# Antibody Fv variants against a bAvd-like domain

The target was a bAvd-like domain-containing protein from Eubacteriales.

Target sequence: MQQEKFKVIGYIRNLINNVDKNLENFPKKDIEIKNRIRNSSYDLLELAYEANTTEDDGIKISIINKCIAKAKIIDFLVNLSYEKQIINNKRYIKFGESIDEIIKYLVGWKKSIKNQ

Starting Fv, numbered sequentially along each chain: VH: DVQLQESGPSLVKPSQTLSLTCSVTGDSISSKLTSWIRKFPGNRLEYMGFVYRDRLIDYNPSLKSRISITRDTSKNQYYLDLNSVTTEDTATYYCANKIPAYWGQGTLVTVSA VL: DIVLTQSPATLSVTPGNSVSLSCRASQSVGNYLHWYQQKSHESPRLLIKYASTRESGIPSRFSGSGSGTDFTLSINSVETEDFGMYFCQQTDQDPWTFGGGTKLEIK

Predicted structure:
Amino acid sequence: MQQEKFKVIGYIRNLINNVDKNLENFPKKDIEIKNRIRNSSYDLLELAYEANTTEDDGIKISIINKCIAKAKIIDFLVNLSYEKQIINNKRYIKFGESIDEIIKYLVGWKKSIKNQ
Amino acid sequence: DVQLQESGPSLVKPSQTLSLTCSVTGDSISSKLTSWIRKFPGNRLEYMGFVYRDRLIDYNPSLKSRISITRDTSKNQYYLDLNSVTTEDTATYYCANKIPAYWGQGTLVTVSA
Amino acid sequence: DIVLTQSPATLSVTPGNSVSLSCRASQSVGNYLHWYQQKSHESPRLLIKYASTRESGIPSRFSGSGSGTDFTLSINSVETEDFGMYFCQQTDQDPWTFGGGTKLEIK
């Protein structure tokens, strides 16, 4: 339980750092995709902190579901970036794997709360 | 908690197709990178290829026309077919997922007449 | 193909001492360089990803550094369970390639 939420926050912070360092060369016409990825990654961290500080389990689970939704939209935007040939194979895989880990630990965190 | 297990023949004759299965437990393969790696006698490792989300397929050019990696997400399995093998294909074959990889146990395949 | 040259081929060390293992790429791979450990009769285990990020569950005595062409895996205060083979891998350019390995053995 505690290890799952500790890991997910760390992975989200790492995603933010990787977005900042590795999503640089977007064409101007597609810059909104880059901005949306960055802003959604900030939102994701904020939601994860909010879930971590929330005591009511029902509300905590609701916030974790919002985290999962936010991670999925980031995943979509990464896929879109790859389809538009803006990011190459190595970045596509790097970000995809990072997002998969985040979703995995968010789901694990939710399950740990439901099982008490 | 994720486990990968290779299965298939340990002996294959030259000119035949080497067919291996990777069975994955503890996680779904549908959104994961699924790959095969082999280790030759003498500890040389070769990345054979991967499939990522059924969207990106990348094979080592040295194997290009001989290799096929396919997946069955309903069984949570993926497969290696390596055509027209020779004795130089003798190696320990590992399935792997993710990048960088989590590796299976490995299975030794000998190609001999 | 990008060639990864690992040195030394064999490194003998007394437990408790620190070591550094080298991996040099024939051309820049940015930070797309990873380290694996393979003990006898075991499968490789990921230690370090993207040059310097320790994989979850890997002891803090393992660390990675470098970028571009020169990379180092450091093991601070080697323990007896650390002996085995260490491989580097690049995933920057196709085909992905491995180094020849460094064998870490007891002195």

All structures and binding outcomes described here were predicted by computation, and none was measured in an assay.

## Candidate 1: heavy Ala101Lys

Heavy Ala101Lys was predicted to improve binding and became the baseline. The CDR-H3 alanine had made no stable contact, whereas the lysine lay near the like-charged target Lys104, and heavy Ile99 lost its packing against target Ile93. These contacts did not explain the gain.

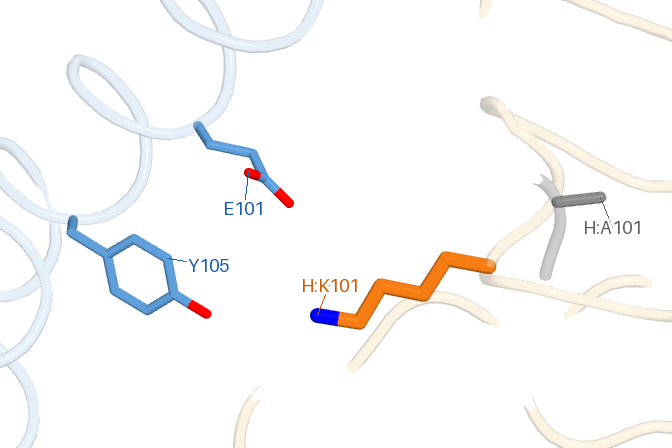
Heavy Ala101Lys with target Glu101 and Tyr105; close-ups show old side chains in gray, new ones in orange and target residues in blue. The close-ups each come from a single predicted structure, whose polar contacts are dashed; a bond that most other predictions lack is treated as absent in the text.

## Candidate 2: heavy Leu56Phe

Heavy Leu56Phe was computed to be unfavorable and was dropped. The CDR-H2 leucine had rested against target Asn89 and Ile93, but the phenylalanine met target Tyr82 instead. Heavy Tyr52 also lost contact with Ile93, suggesting that the larger ring disturbed the hydrophobic cluster around that residue.

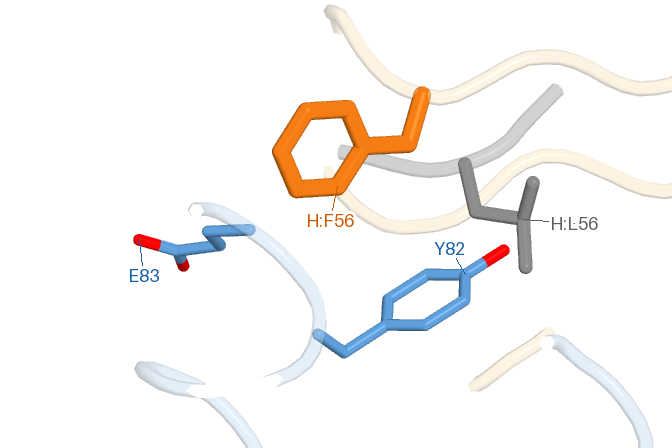
Heavy Leu56Phe with target Tyr82 and Glu83, the old binder superposed on the new pose.

## Candidate 3: heavy Arg53Ile and light Tyr32Val/Ser56Asn

Predicted affinity was far lower, with no reliable binding mode, and the baseline stood. Heavy Arg53 had formed a salt bridge with target Asp75 and a hydrogen bond to Asn79, neither possible for an isoleucine side chain. Light Tyr32 had lain against target Lys90 and Lys94, and light Ser56 had hydrogen-bonded to target Lys7. Any of these losses could have contributed.

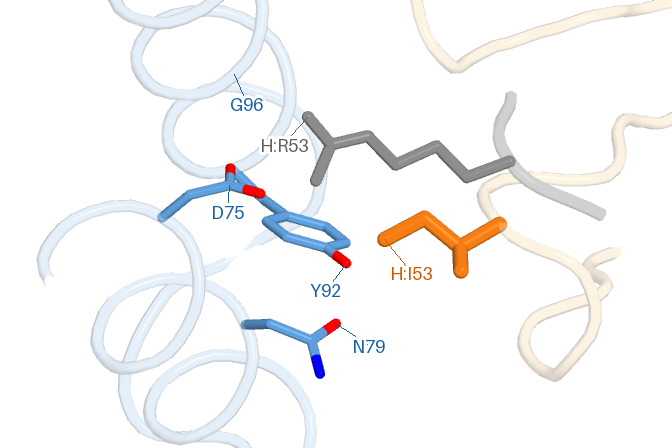
Heavy Arg53Ile with target Asp75, Asn79, Tyr92 and Gly96.

## Candidate 4: heavy Leu33Ser/Arg55Glu and light Tyr50Phe

This candidate came out far behind in the prediction, could not be placed with confidence, and was discarded. Heavy Arg55 had engaged target Asn79 and paired with Glu83, which a glutamate would probably repel. Heavy Leu33 had supplied nonpolar contact with target Ile93, a role poorly suited to serine, while light Tyr50 had packed against target Lys94.

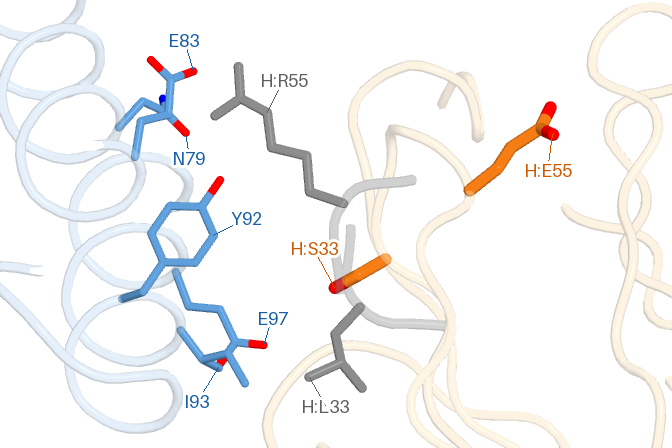
Heavy Leu33Ser/Arg55Glu superposed on the earlier pose, with target Asn79, Glu83, Tyr92, Ile93 and Glu97.

## Candidate 5: heavy Ser31Arg and light Tyr32Phe

The pair was predicted to impair binding and was not kept. In CDR-H1, the serine had only grazed target Asp100, whereas the arginine bridged Asp75 and Asp100. Light Phe32 preserved the packing against target Lys90 and Lys94, and heavy Arg53 gained a hydrogen bond to the backbone of target Gly96. The contacts left the decline unexplained.

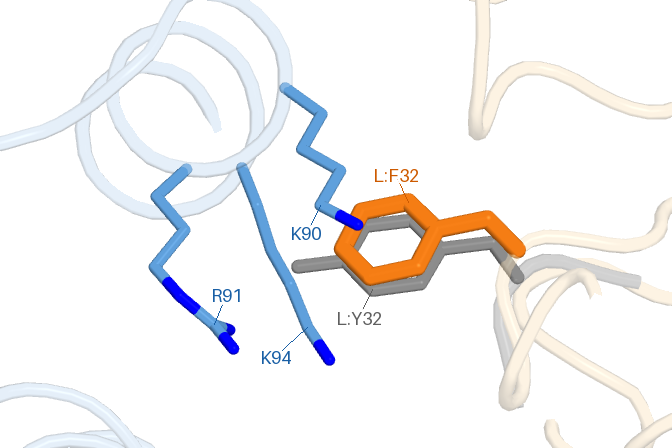
Light Tyr32Phe with target Lys90, Arg91 and Lys94.

## Candidate 6: heavy Ser31Asn/Arg55Gly/Lys98Gly

These mutations were computed to be strongly unfavorable together, gave no dependable pose, and were rejected. The glycines removed the side chains behind two salt bridges, heavy Arg55 to target Glu83 and heavy Lys98 to target Glu101; heavy Ser31 had made little contact. As in candidate 4, losing Arg55 was a plausible but unisolated cause.

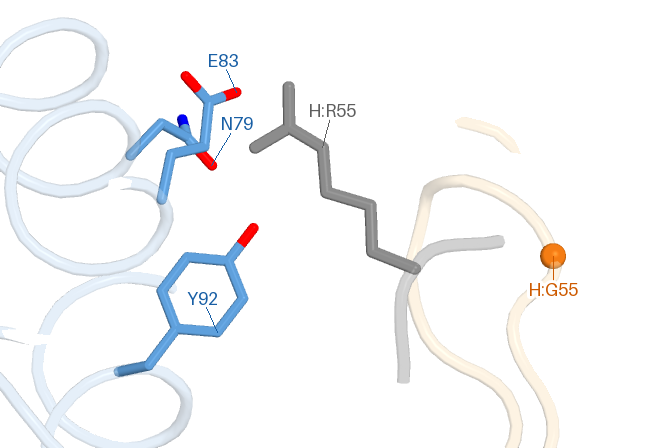
Heavy Arg55Gly superposed on the earlier pose, with target Asn79, Glu83 and Tyr92.

## Candidate 7: heavy Ser31Thr and light Gly30Glu/Ser56Ala

Predicted affinity was higher, and all three mutations entered the baseline. Light Glu30 formed a salt bridge from CDR-L1 to target Lys90, where glycine had made no lasting contact. Light Ala56 gave up the hydrogen bond to target Lys7, and heavy Thr31, like the serine, only brushed target Asp100. The new charge pair was the likeliest contributor, though it was not tested alone.

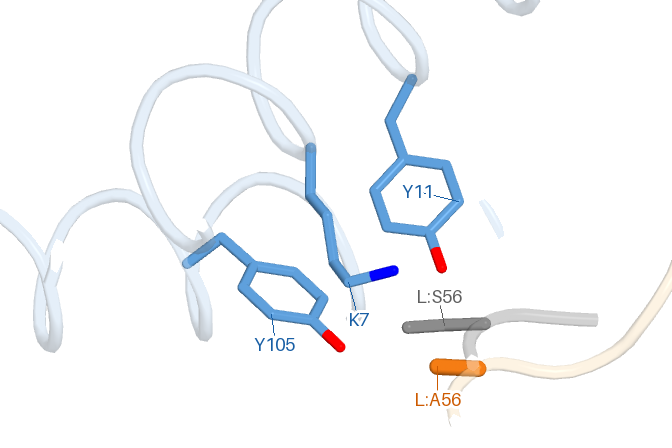
Light Ser56Ala with target Lys7, Tyr11 and Tyr105.

## Candidate 8: light Tyr50Asn/Ala56Pro

This CDR-L2 pair was predicted to be very harmful and was set aside. Neither new residue held a target contact, so the aromatic packing against target Lys94 disappeared. The light Glu30 salt bridge and hydrogen bonds from heavy Arg55 and Tyr102 were also lost, although heavy Arg53 gained one to the target backbone. The effects apparently spread beyond the mutated loop.

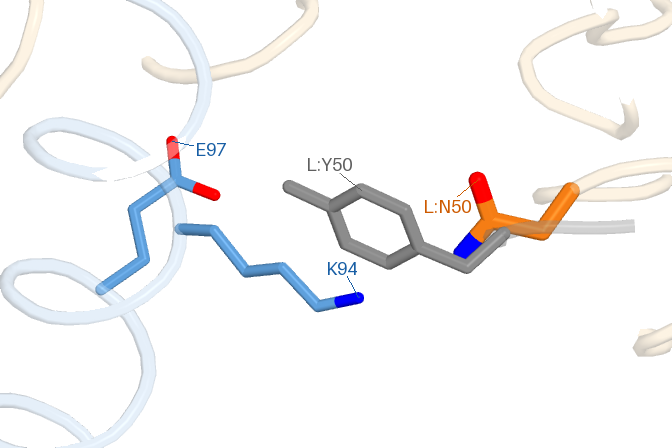
Light Tyr50Asn with target Lys94 and Glu97.

## Candidate 9: heavy Thr31Arg/Leu33Val/Lys98Gly

The triple mutant came out ahead in the prediction and became the baseline. Heavy Arg31 again bridged target Asp75 and Asp100, and the smaller heavy Val33 still packed against target Ile93. The heavy Lys98 salt bridge to target Glu101 and the heavy Tyr102 hydrogen bond to target Lys104 were lost, so both appeared dispensable here. Arginine suited the acidic patch, but its presence in candidate 5 showed that it did not guarantee a gain.

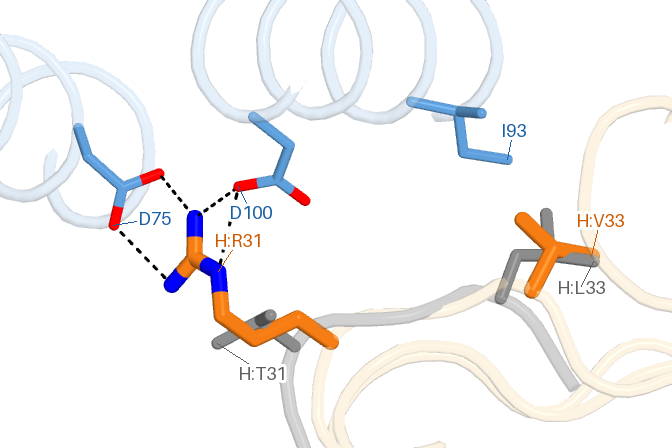
Heavy Thr31Arg/Leu33Val with target Asp75, Ile93 and Asp100.

## Candidate 10: heavy Leu56Thr/Gly98Thr and light Tyr32Trp

Binding was predicted to be impaired, leaving the baseline unchanged. Heavy Thr56 traded target Asn89 and Ile93 for packing and a hydrogen bond with Tyr82, echoing the shift in candidate 2. Heavy position 98 remained marginal. Light Trp32 extended its packing to target Arg91, but light Glu30 lost its salt bridge. These losses may have outweighed the added contacts.

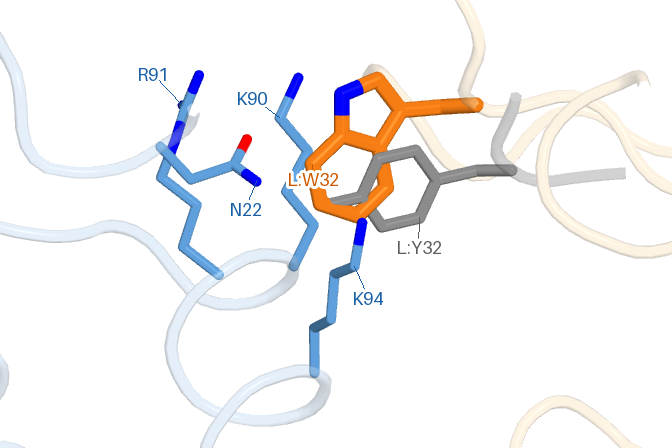
Light Tyr32Trp with target Asn22, Lys90, Arg91 and Lys94.

## Candidate 11: heavy Gly98Tyr/Tyr102Ala and light Glu30Arg

Predicted affinity was much lower, no trustworthy pose emerged, and the candidate was dropped. Light Arg30 put a positive charge where glutamate had paired with target Lys90, probably causing repulsion. Heavy Gly98 and Tyr102 had only skimmed target Glu97 and Lys104, respectively, but these large size changes could also have reshaped CDR-H3.

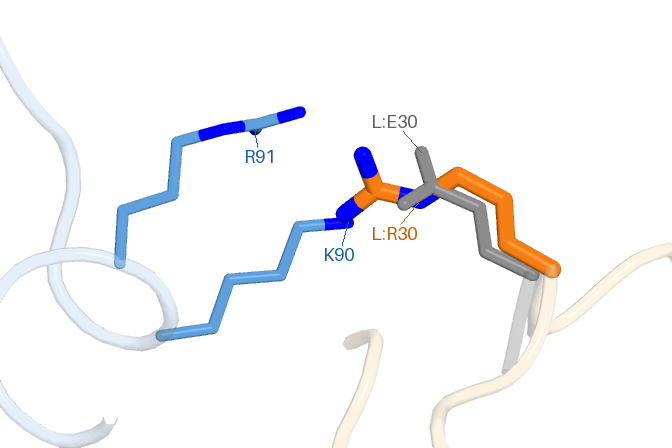
Light Glu30Arg superposed on the earlier pose, with target Lys90 and Arg91.

## Candidate 12: light Ala56Ser

Light Ala56Ser was predicted to be harmless but offered no advantage, so alanine stayed. Both residues made only glancing contact with target Lys7, and serine did not recover its original hydrogen bond, consistent with a peripheral position.

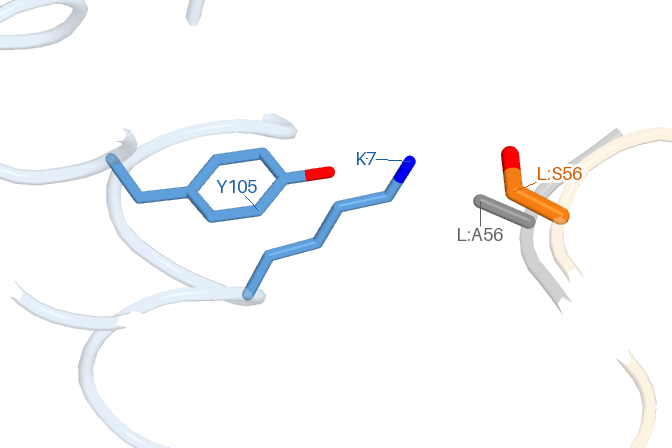
Light Ala56Ser with target Lys7 and Tyr105.

## Candidate 13: heavy Ile99Lys and light Ala56Gln

The pair came out about level with the baseline in the prediction and was not adopted. Heavy Lys99 formed a salt bridge with target Glu97, and light Gln56 hydrogen-bonded to target Tyr105, each replacing a faint contact. Such polar interactions may barely repay the cost of displacing water.

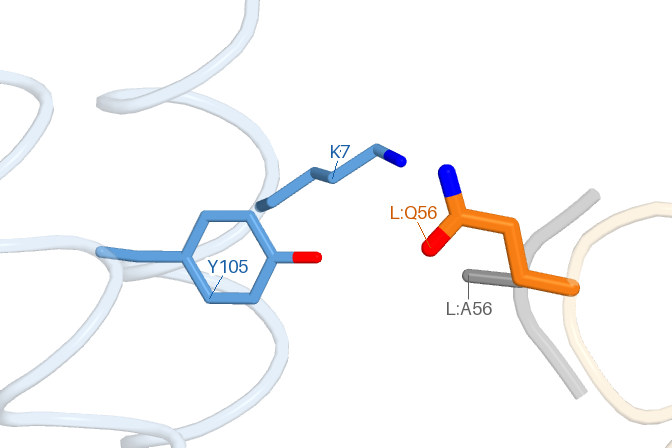
Light Ala56Gln with target Lys7 and Tyr105.

## Candidate 14: heavy Thr34Asn and light Thr91Ser

Together these mutations were predicted to be helpful, and both joined the baseline. Heavy position 34 in CDR-H1 had no persistent target contact before or after, and light position 91 in CDR-L3 stayed at the fringe of target Lys90. Direct contacts offered no explanation, although an effect on loop conformation was possible.

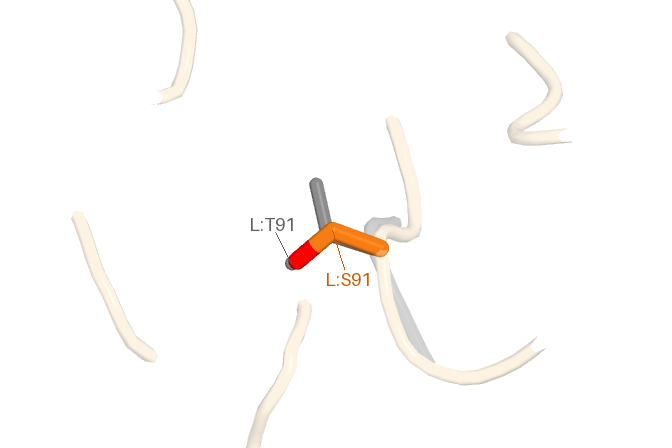
Light Thr91Ser, with no target residue near enough to be drawn.

## Candidate 15: heavy Val33Leu and light Tyr32Phe

This combination was computed to be unfavorable and was not retained. Both positions kept their packing, but light Phe32 lacked the hydroxyl for the hydrogen bond that tyrosine made to target Arg91 in this baseline. Light Asp94 also lost its hydrogen bond to target Asn89, while heavy Arg53 gained a salt bridge to target Asp100. Alongside candidate 5, this suggested a preference for tyrosine, though the mutation was never isolated.

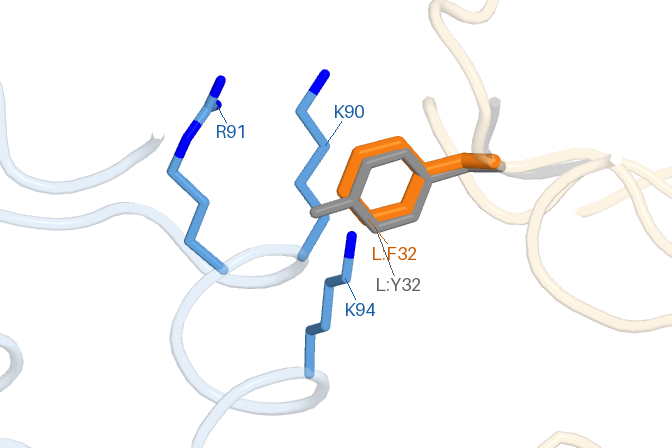
Light Tyr32Phe with target Lys90, Arg91 and Lys94.

## Candidate 16: light Asn31Asp/Ser52Thr

Predicted affinity was essentially unchanged, and the baseline stood. Light Asp31 turned a slight contact with target Lys94 into a salt bridge, while light position 52 stayed out of contact. Heavy Arg53 gained a salt bridge to target Asp100 but lost its hydrogen bond to Asn79, and heavy Lys101 approached target Lys104. These changes may have offset one another.

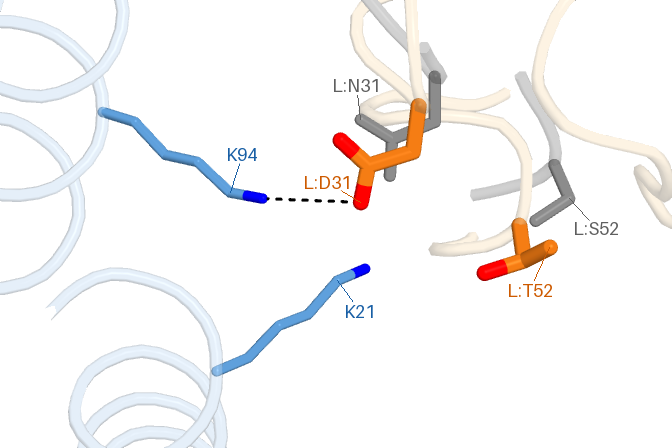
Light Asn31Asp/Ser52Thr with target Lys21 and Lys94.

## Candidate 17: light Val29Ile/Asn31Asp/Ala56Ser

These mutations were computed to be roughly neutral and were not carried forward. Light positions 29 and 56 made no sustained target contact before or after. Light Asp31 again paired with target Lys94, and heavy Arg53 with target Asp100, without evident benefit.

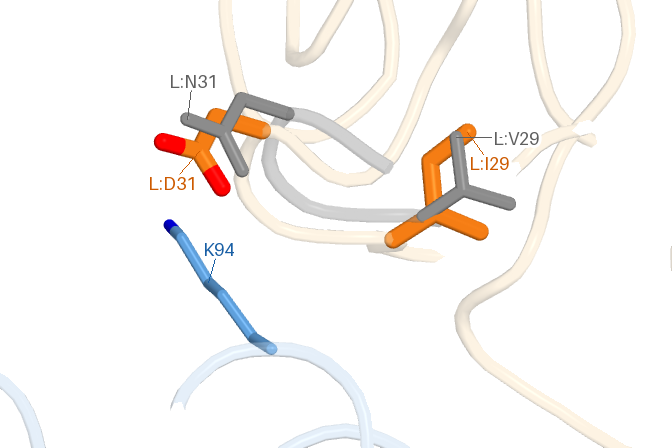
Light Val29Ile/Asn31Asp with target Lys94.

## Final design and the target's preferences

Candidate 14 was the best design overall, with a confidently modelled interface and much higher predicted affinity than the starting Fv. It carried heavy Ser31Arg/Leu33Val/Thr34Asn/Lys98Gly/Ala101Lys and light Gly30Glu/Ser56Ala/Thr91Ser.

Final sequence: VH: DVQLQESGPSLVKPSQTLSLTCSVTGDSISRKVNSWIRKFPGNRLEYMGFVYRDRLIDYNPSLKSRISITRDTSKNQYYLDLNSVTTEDTATYYCANGIPKYWGQGTLVTVSA VL: DIVLTQSPATLSVTPGNSVSLSCRASQSVENYLHWYQQKSHESPRLLIKYASTREAGIPSRFSGSGSGTDFTLSINSVETEDFGMYFCQQSDQDPWTFGGGTKLEIK

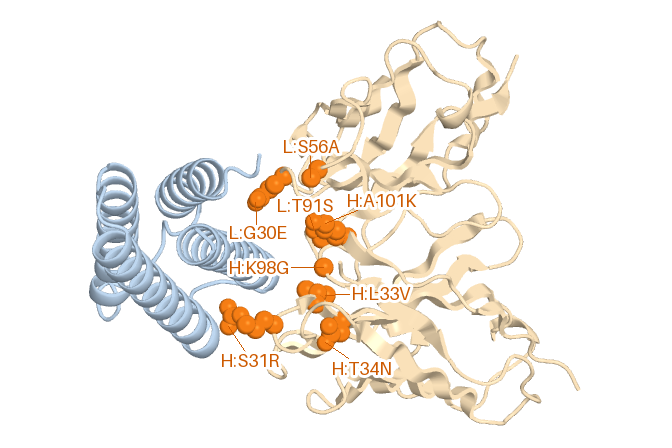
The final complex, with the target in pale blue, the binder in pale orange and side chains that differ from the start as orange spheres.

On this helical site, the predictions favored a hydrophobic center flanked by complementary charges. Target Ile93 was surrounded by aliphatic and aromatic side chains: heavy Val33, Phe50, Tyr52 and Leu56, and light Trp96. The acidic flank suited arginines, with heavy Arg31 at target Asp75 and Asp100, heavy Arg53 at Asp75 and Asn79, and heavy Arg55 at Glu83.

The basic flank suited carboxylates and tyrosines. Light Glu30 paired with target Lys90 and Arg91, and light Asp92 with Lys90, while light Asp94 hydrogen-bonded to target Asn89. Light Tyr32 and Tyr50 packed against target Lys94 and hydrogen-bonded to target Arg91 and Glu97, respectively.

The predictions argued against replacing heavy Leu56 with phenylalanine. From combined mutations only, they also disfavored removing heavy Arg53 or Arg55, reversing the charge at light position 30, and replacing light Tyr32 or Tyr50. Candidates that added polar contacts at heavy position 99 or light positions 31 and 56 showed no predicted gain.